The target is the Campylobacter protein GrpE: MSEDTNKNENVDNIPDNFDDNVSFTKLNEDVKDELALAKESLMRATADFENIKKRLEREKGEAVKFANESFARDLLPVIDALEIASNLQSGDDEIANKIKDGINLTIEQFKKCFEKYGIKEIRTDAEFNPEFHNAINYIESDEVESGKIAAVYQKGYLYNDRVLRPSMVVIAK

The starting nanobody, numbered sequentially along its chain: QVQLQESGGGLVQPGGSLRLSCAASGSISLFLALGWYRQPPGKQREWVATIINNGKTLYADSVKGRFAISRDNAKNTVYLQMNDLKPEDTAVYYCNAISQFSESWGQGTQVTVSS

In silico complex, binder last:
Amino acid sequence: MSEDTNKNENVDNIPDNFDDNVSFTKLNEDVKDELALAKESLMRATADFENIKKRLEREKGEAVKFANESFARDLLPVIDALEIASNLQSGDDEIANKIKDGINLTIEQFKKCFEKYGIKEIRTDAEFNPEFHNAINYIESDEVESGKIAAVYQKGYLYNDRVLRPSMVVIAK
Amino acid sequence: QVQLQESGGGLVQPGGSLRLSCAASGSISLFLALGWYRQPPGKQREWVATIINNGKTLYADSVKGRFAISRDNAKNTVYLQMNDLKPEDTAVYYCNAISQFSESWGQGTQVTVSS
């Protein structure tokens, strides 16, 4: 590339101010400026991509962790009905008592399955906590300390760290 | 939803007894809780007694030892035996049932304790 040449043409009727080396130098500076802008834009896009990737990985982890939440909630009436049935009075009826034994075994299998999937019964042996318990009624009781749970109408459950269903309880005043 | 209908209310003298019945339109065997509430004249409704699905009975202090809640699953009926009635027991008595899906109330039966 050189050219030396014959800048004769630079001398020919073309005004010197029209084109000298400033034009070439400016083009090289413009290309360097565009490269710097492109590099900066690429770095920003890369950072955005990594942020999006991290967000999507978190969202995927939560989706997998809680994939069964709605299904688990819909199973709660089933275990509720089993527990109610296991509490029915059957007296000395041998067939009914054998059926209740089978129901109790089924309940134990439900509990094992629940534990495997992070489903735990909410504690009701301590003080009332509105995050975990839904108070249906308040009663005067000389058997239970004021502010404690006096009875459980319906068990509540956690799914991992979420309340799947609060316990339905009665509070001693 | 199950429908509840109370009966057995009436006028009684102080110290007398009444037995309220609450007939359900369906099986009561699988309800979580069955109970009685009352609304005295000009006052808010108040809790009286509950029987839970495990057979445990709970009573308001004002009625302990005088009232007894029970149920007959074969007849789908809840009872409230009220003994040693006092004028302050005068109220409309309501049957209440709590299931997995809903809470149901009866229409009420008037109990009046007056000389």
């Amino acid at each position: 590339m050189s050219e030396d040449t014959n800048k004769n043409e630079n001398v020919d009727n073309i005004p010197d101010n029209f084109d000298d080396n400033v034009s070439f130098t400016k083009l090289n500076e413009d290309v360097k400026d565009e490269l710097a802008l492109a590099k900066e834009s690429l770095m920003r896009a890369t950072a955005d991509f990594e942020n999006i990737k991290k967000r999507l990985e978190r969202e995927k982890g939560e989706a997998v962790k809680f994939a069964n939440e709605s299904f688990a909630r819909d199973l709660l009436p089933v275990i509720d009905a089993l527990e109610i049935a296991s509490n029915l009075q059957s007296g000395d009826d041998e067939i009914a008592n054998k059926i209740k034994d089978g129901i109790n075994l089924t309940i134990e299998q439900f509990k094992k399955c629940f534990e495997k999937y992070g489903i735990k019964e909410i504690r009701t042996d301590a003080e009332f906590n509105p995050e975990f318990h839904n108070a249906i009624n308040y009663i005067e009781s000389d058997e239970v300390e004021s502010g404690k749970i006096a009875a459980v109408y319906q068990k509540g459950y956690l799914y991992n760290d979420r309340v799947l269903r609060p316990s339905m309880v009665v509070i001693a005043k | 939803q199950v429908q509840l209908q109370e009966s057995g209310g009436g006028l009684v003298q102080p110290g007398g007894s009444l037995r309220l019945s609450c007939a359900a339109s369906g099986s009561i065997s699988l309800f979580l809780a069955l109970g009685w509430y009352r609304q005295p004249p000009g006052k808010q409704r108040e809790w009286v007694a509950t029987i839970i699905n495990n057979g445990k009975t709970l009573y308001a202090d004002s009625v302990k030892g005088r009232f007894a809640i029970s149920r007959d699953n074969a007849k789908n009926t809840v009872y409230l035996q009220m003994n040693d009635l006092k004028p302050e027991d005068t109220a409309v008595y309501y049957c209440n049932a709590i299931s997995q899906f809903s809470e149901s109330w009866g229409q009420g039966t008037q109990v009046t304790v007056s000389s």

Nothing here was measured; all structures and effects on binding are a model's predictions.

What do L32W in the binder's CDR1 and E103Q in its CDR3 do?

Prediction: Predicted affinity rises, and this variant becomes the parent. Leu32 rests against the target's Ile84 and Gln154, whereas the larger Trp32 leaves Ile84 and spans Ile136, Tyr153, Gln154 and Met168. Elsewhere, binder Tyr37 gains a hydrogen bond to target Asn137, while binder Thr50 loses one to Tyr153. Position 103 has no lasting contact in either form, so the broad indole ring is the likelier cause, though it is not tested alone.

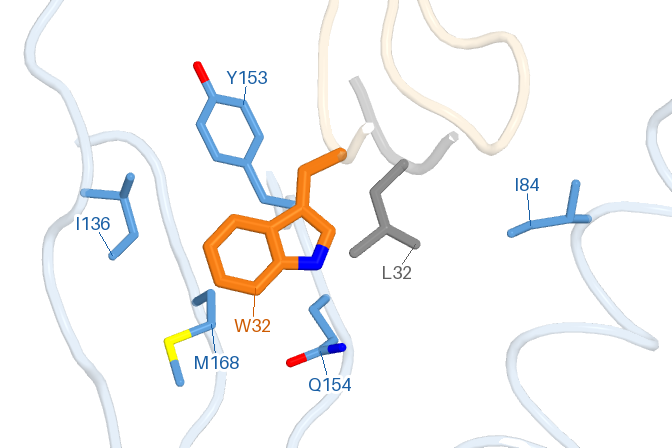
L32W, with the old side chain gray, the new one orange, and target Ile84, Ile136, Tyr153, Gln154 and Met168 blue. Throughout, dashed lines are the polar contacts of just the one model drawn; some don't hold up in repeat predictions, and the text doesn't count them.

How does the parent respond to W32T in CDR1 with T50F in CDR2?

Prediction: Predicted affinity falls sharply, and the variant cannot be placed reliably on the target. Threonine is probably too small to cover Trp32's patch, and phenylalanine may crowd target Tyr153, which Thr50 only grazes. Either could be responsible.

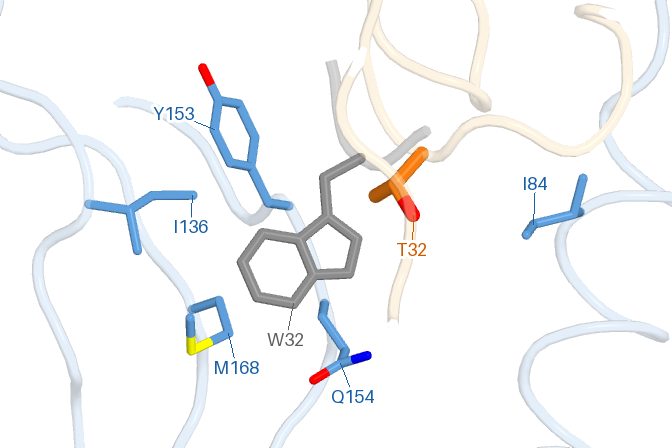
W32T beside target Ile84, Ile136, Tyr153, Gln154 and Met168.

What about S29G in CDR1 and L58N in CDR2?

Prediction: There is a large fall in predicted affinity, with no dependable binding arrangement. In the parent, Ser29 brushes target Ile84, and Leu58 lightly meets target Ile139, Ala150 and Ala151. Such faint contacts explain little, although glycine may loosen the loop and polar asparagine may suit those nonpolar strand residues poorly.

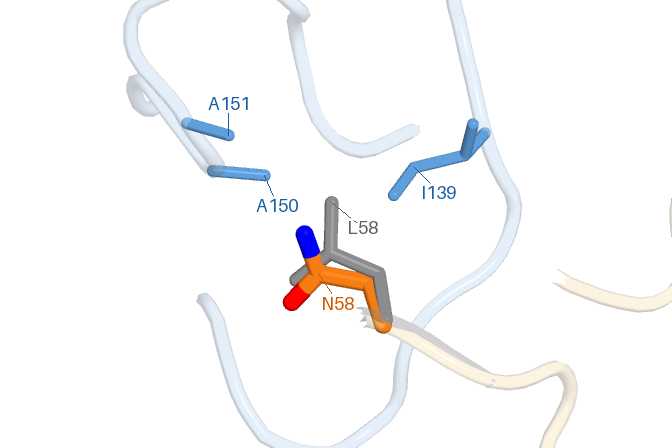
L58N, laid onto the parent's pose, near target Ile139, Ala150 and Ala151.

What happens with T50Q alone in CDR2?

Prediction: The change raises predicted affinity and is carried forward. Where Thr50 hardly reaches target Tyr153, Gln50 lies against it and forms a hydrogen bond. The longer side chain apparently brings a polar group within reach of this strand tyrosine, which offers both a ring to lean on and a hydrogen-bonding partner.

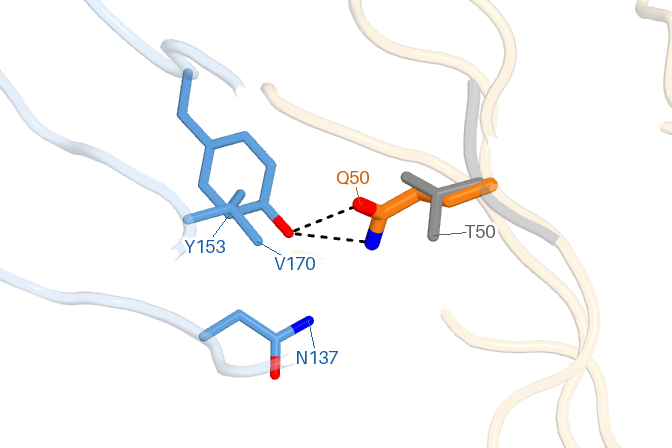
T50Q with target Asn137, Tyr153 and Val170.

How do two CDR2 changes, Q50D and K56W, fare together?

Prediction: Predicted affinity falls steeply. Asp50 still hydrogen-bonds to target Tyr153 but no longer nestles against it. Lys56 bonds to the backbone of target Ala150, while Trp56 finds no regular partner. Both losses may count, as may the cost of bringing aspartate's charge into the interface.

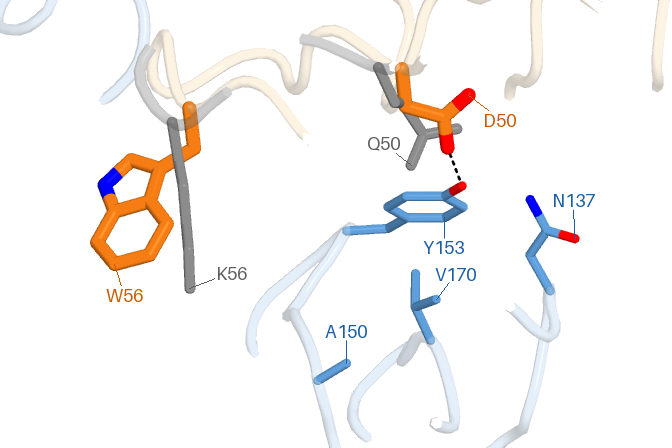
Q50D and K56W among target Asn137, Ala150, Tyr153 and Val170.

What follows from W32L in CDR1 with I98V and Q103E in CDR3?

Prediction: The variant falls far below the parent in predicted affinity, and its position on the target becomes uncertain. Two changes restore starting residues, and the third shortens Ile98, which sits against target Tyr153. Since Gln103 has no stable contact and valine removes just one carbon, losing Trp32's wide footprint is the most plausible cause.

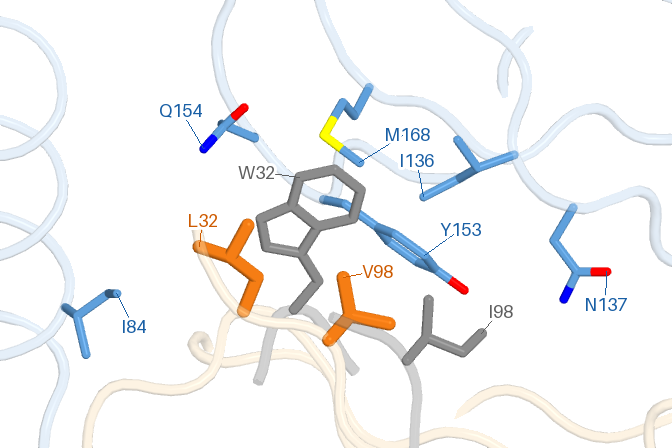
W32L and I98V with target Ile84, Ile136, Asn137, Tyr153, Gln154 and Met168.

What is the effect of L30F in CDR1?

Prediction: Predicted affinity holds about level, and the parent keeps Leu30. The leucine makes no consistent contact, while Phe30 settles against target Ala81 and Ile84. Added nonpolar contact here does not, it seems, guarantee a gain.

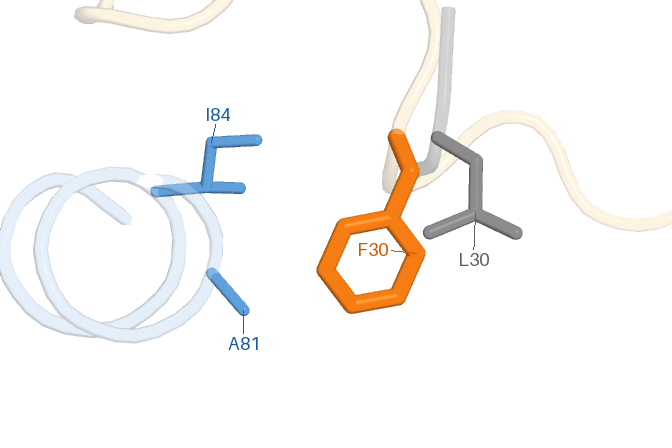
L30F next to target Ala81 and Ile84.

What if CDR2 takes both Q50F and N53F?

Prediction: Predicted affinity falls a long way, and no trustworthy complex emerges. Phenylalanine cannot reproduce Gln50's side-chain hydrogen bond to target Tyr153. At position 53, a bulky ring replaces a small amide lying against Ile84 on the target's helix, and it may not fit. The two effects cannot be separated.

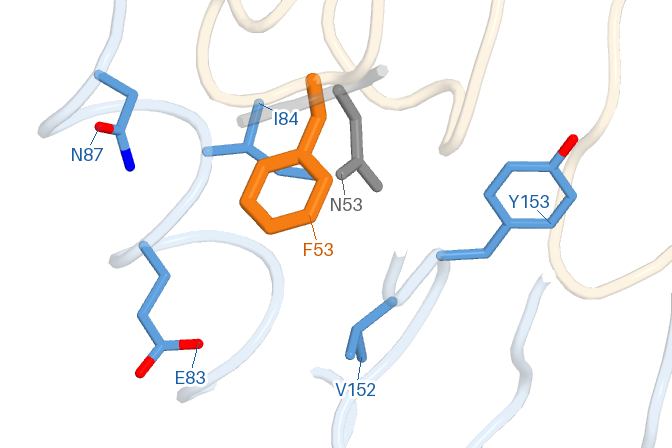
N53F near target Glu83, Ile84, Asn87, Val152 and Tyr153.

What comes of one change in each CDR: S29L, L58H and S102G?

Prediction: Together they raise predicted affinity, giving a new parent. Leu29 grazes target Leu88 as well as the Ile84 that serine touches. His58 rests on target Ile139 as leucine does, and position 102 has no settled contact before or after. In the binder's framework, Asp61 gains a backbone hydrogen bond to target Glu140, though their negative charges draw close. Binder Lys56 loses its bond to target Ala150, and binder Lys64 its salt bridge to target Glu143. These mixed shifts do not clearly explain the gain.

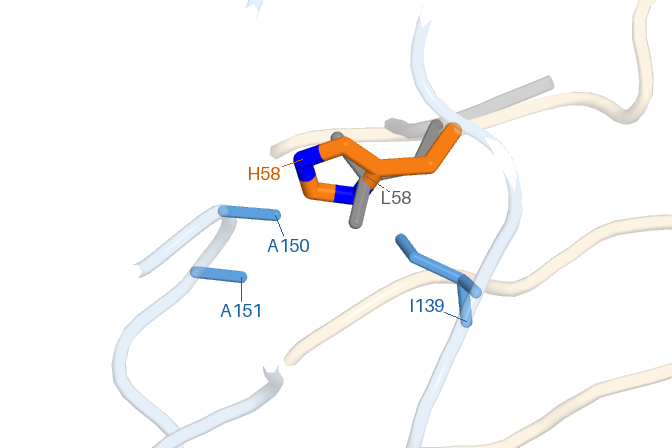
L58H beside target Ile139, Ala150 and Ala151.

How does L30F in CDR1 combine with I98V and Q100S in CDR3?

Prediction: Predicted affinity falls markedly. Phe30 adds contact with target Ala81 and Ile84, Val98 stays on target Tyr153, and Ser100 skims target Gln154, where Gln100 has no regular partner. Binder Trp32, however, loses touch with target Ile136. That may signal a disturbed fit, but the contacts hardly account for so large a fall.

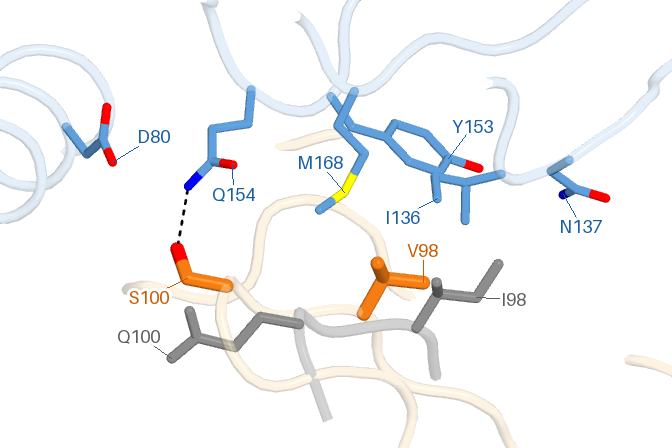
I98V and Q100S with target Asp80, Ile136, Asn137, Tyr153, Gln154 and Met168.

And Y59R in CDR2 paired with I98V in CDR3?

Prediction: Predicted affinity is essentially unchanged, so the parent stays. Tyr59 only brushes target Glu140, and Arg59 forms no lasting contact despite the opposite charges. Val98 preserves isoleucine's contact with target Tyr153.

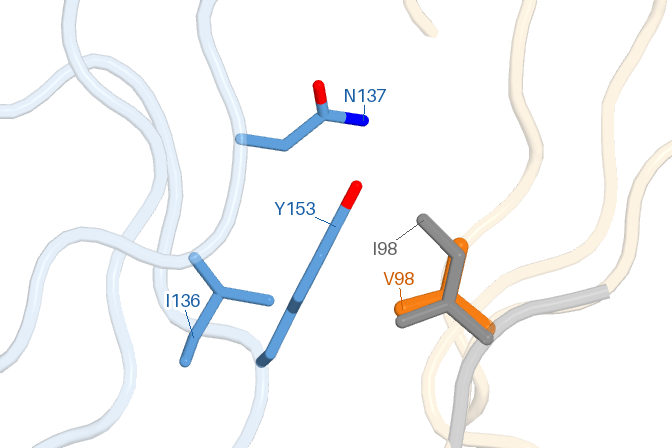
I98V near target Ile136, Asn137 and Tyr153.

What do W32S in CDR1 and Q50L in CDR2 bring?

Prediction: They bring a steep fall in predicted affinity and leave the binding geometry unresolved. Serine offers little of the surface that Trp32 lays across target Ile136, Tyr153, Gln154 and Met168. Leucine is near glutamine in size but lacks its hydrogen-bonding amide, so two of Tyr153's partners are probably compromised at once.

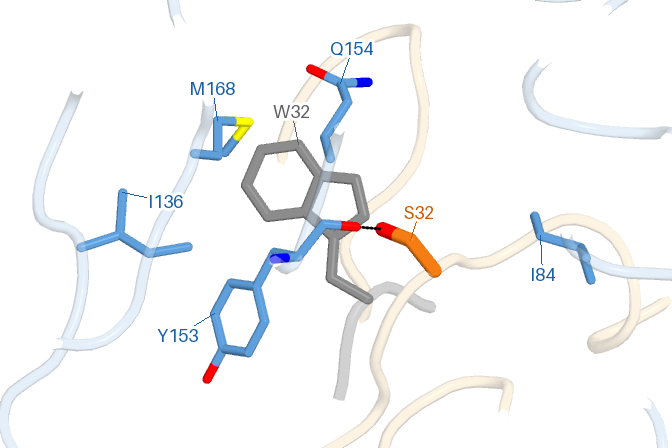
W32S among target Ile84, Ile136, Tyr153, Gln154 and Met168.

How does the binder do with W32I in CDR1 and N54L in CDR2?

Prediction: Its predicted affinity falls heavily, with no reliable placement. Asn54 lies against Asn87 on the target's helix, a polar neighbor that leucine may suit less well. Isoleucine keeps position 32 hydrophobic but lacks a flat ring. Every variant that removes Trp32 fares poorly, suggesting that its size and shape matter, although each carries other changes too.

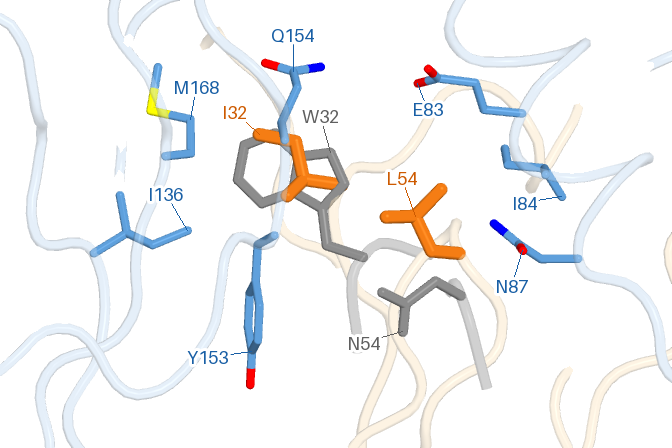
W32I and N54L with target Glu83, Ile84, Asn87, Ile136, Tyr153, Gln154 and Met168.

What results from L30F in CDR1 plus N53S and Y59R in CDR2?

Prediction: Predicted affinity stays much the same, and none is adopted. Phe30 again meets target Ala81 and Ile84. Ser53, like asparagine, lightly touches target Ile84, Asn87 and Tyr153, and Arg59, like tyrosine, only grazes target Glu140. A small polar residue seems sufficient at position 53.

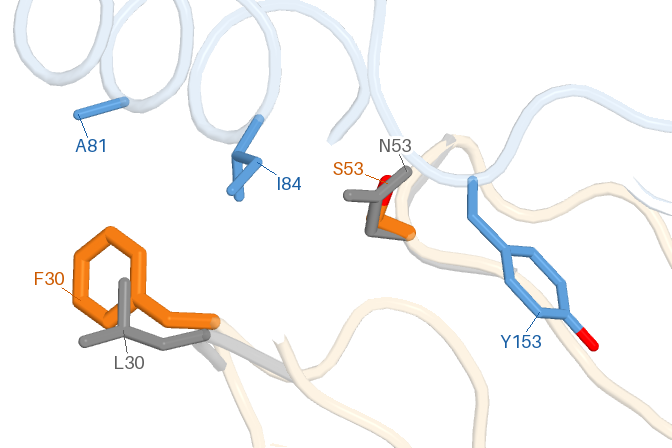
N53S and L30F beside target Ala81, Ile84 and Tyr153.

What about L29F and L30Q in CDR1 with N53F in CDR2?

Prediction: A large fall in predicted affinity follows, and the model finds no convincing complex. All three parent residues make glancing contact with target Ile84. Two new rings might overcrowd that helix, while Gln30 makes its surroundings more polar. Both variants containing Phe53 do badly, but neither isolates it.

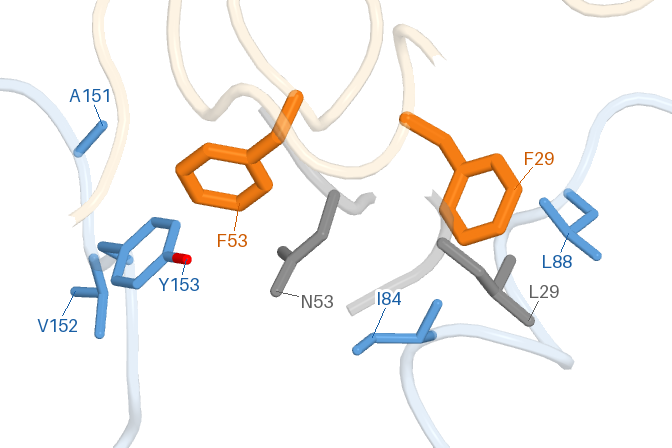
N53F and L29F with target Ile84, Leu88, Ala151, Val152 and Tyr153.

What happens when H58L in CDR2 accompanies I98V in CDR3?

Prediction: Predicted affinity barely moves, and the parent is retained. Position 58 still rests on target Ile139, and position 98 on target Tyr153. Binder Lys56 and Lys64 recover their links to target Ala150 and Glu143, while binder Asp61 gives up its hydrogen bond to target Glu140. The two arrangements appear about equivalent, so histidine may not be what drove the earlier gain.

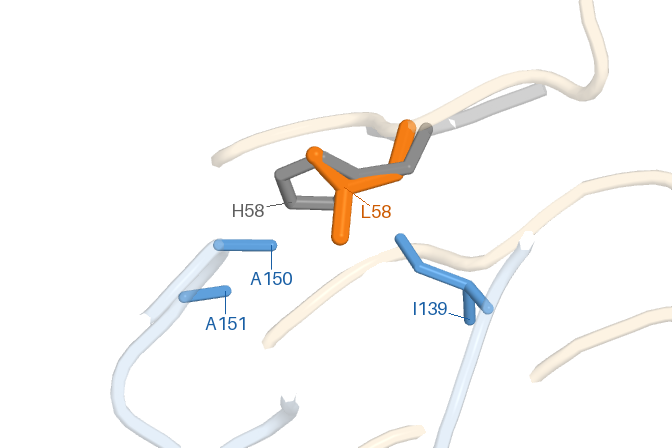
H58L next to target Ile139, Ala150 and Ala151.

What does L30F do alone, now that CDR1 carries Leu29?

Prediction: It leaves predicted affinity about where it is and is not kept. Leu30's light touch on target Ile84 becomes fuller contact with Ala81 and Ile84, again without evident benefit.

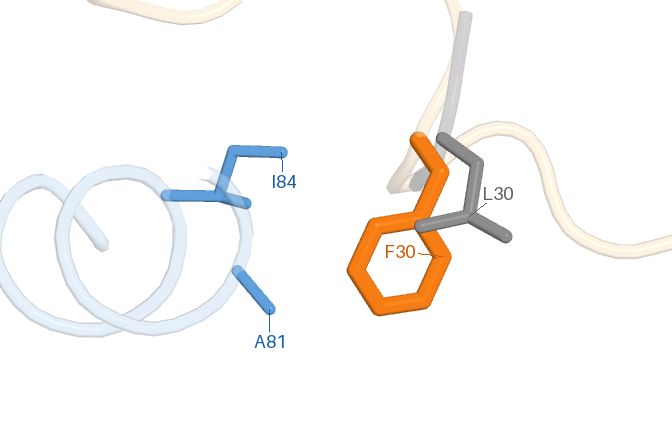
L30F with target Ala81 and Ile84.

What does I98V in CDR3 do by itself?

Prediction: Predicted affinity remains steady, and Ile98 stays. Both branched side chains lean on target Tyr153, so the extra carbon looks dispensable. Because L30F and I98V are each neutral alone, their large fall alongside Q100S points to that change or to the combination.

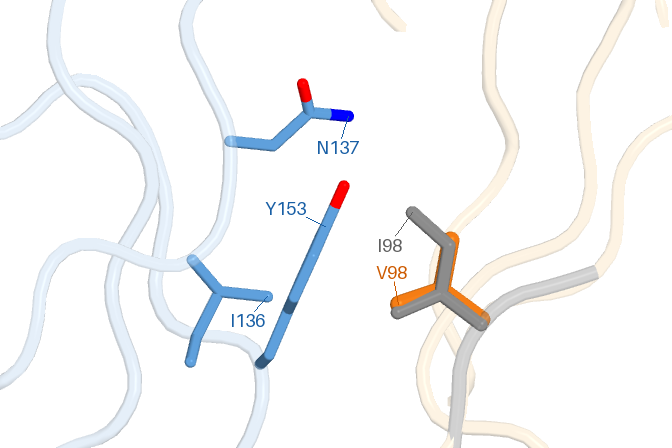
I98V beside target Ile136, Asn137 and Tyr153.

Which design is best overall?

It carries S29L, L32W, T50Q, L58H, S102G and E103Q. Its predicted affinity is far above the starting design's, and its interface is modelled with confidence.

Its sequence is: QVQLQESGGGLVQPGGSLRLSCAASGSILLFWALGWYRQPPGKQREWVAQIINNGKTHYADSVKGRFAISRDNAKNTVYLQMNDLKPEDTAVYYCNAISQFGQSWGQGTQVTVSS

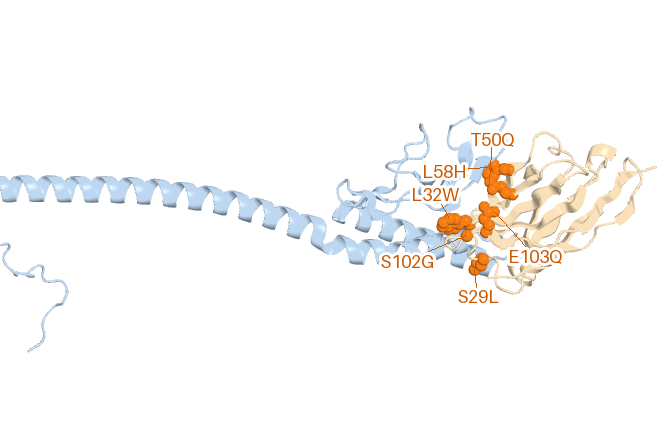
The whole final complex, with the target pale blue, the binder pale orange and side chains that differ from the start as orange spheres.

What does this target want from a binder?

The predictions favor surrounding target Tyr153 with binder Trp32, Ala33, Gln50, Ile52 and Ile98. They prefer a broad aromatic at 32 that also reaches target Ile136, Gln154 and Met168, and a long, neutral hydrogen-bonding side chain at 50. Isoleucine or valine serves at 98, and histidine or leucine at 58 against target Ile139. Around this center, binder Asn54 meets target Asn87, and the framework contributes too: Tyr37 hydrogen-bonds to target Asn137, Trp47 covers target Ile139 and Glu140, and Lys64 forms a salt bridge with target Asp142.

The predictions disfavor variants with a smaller residue at 32, with aspartate, leucine or phenylalanine at 50, or with phenylalanine at 53, although all of these come with other changes. Pairing Gly29 with Asn58 is also best avoided, and Ser100 deserves caution. Extra bulk at 30 or a positive charge at 59 brings no predicted gain.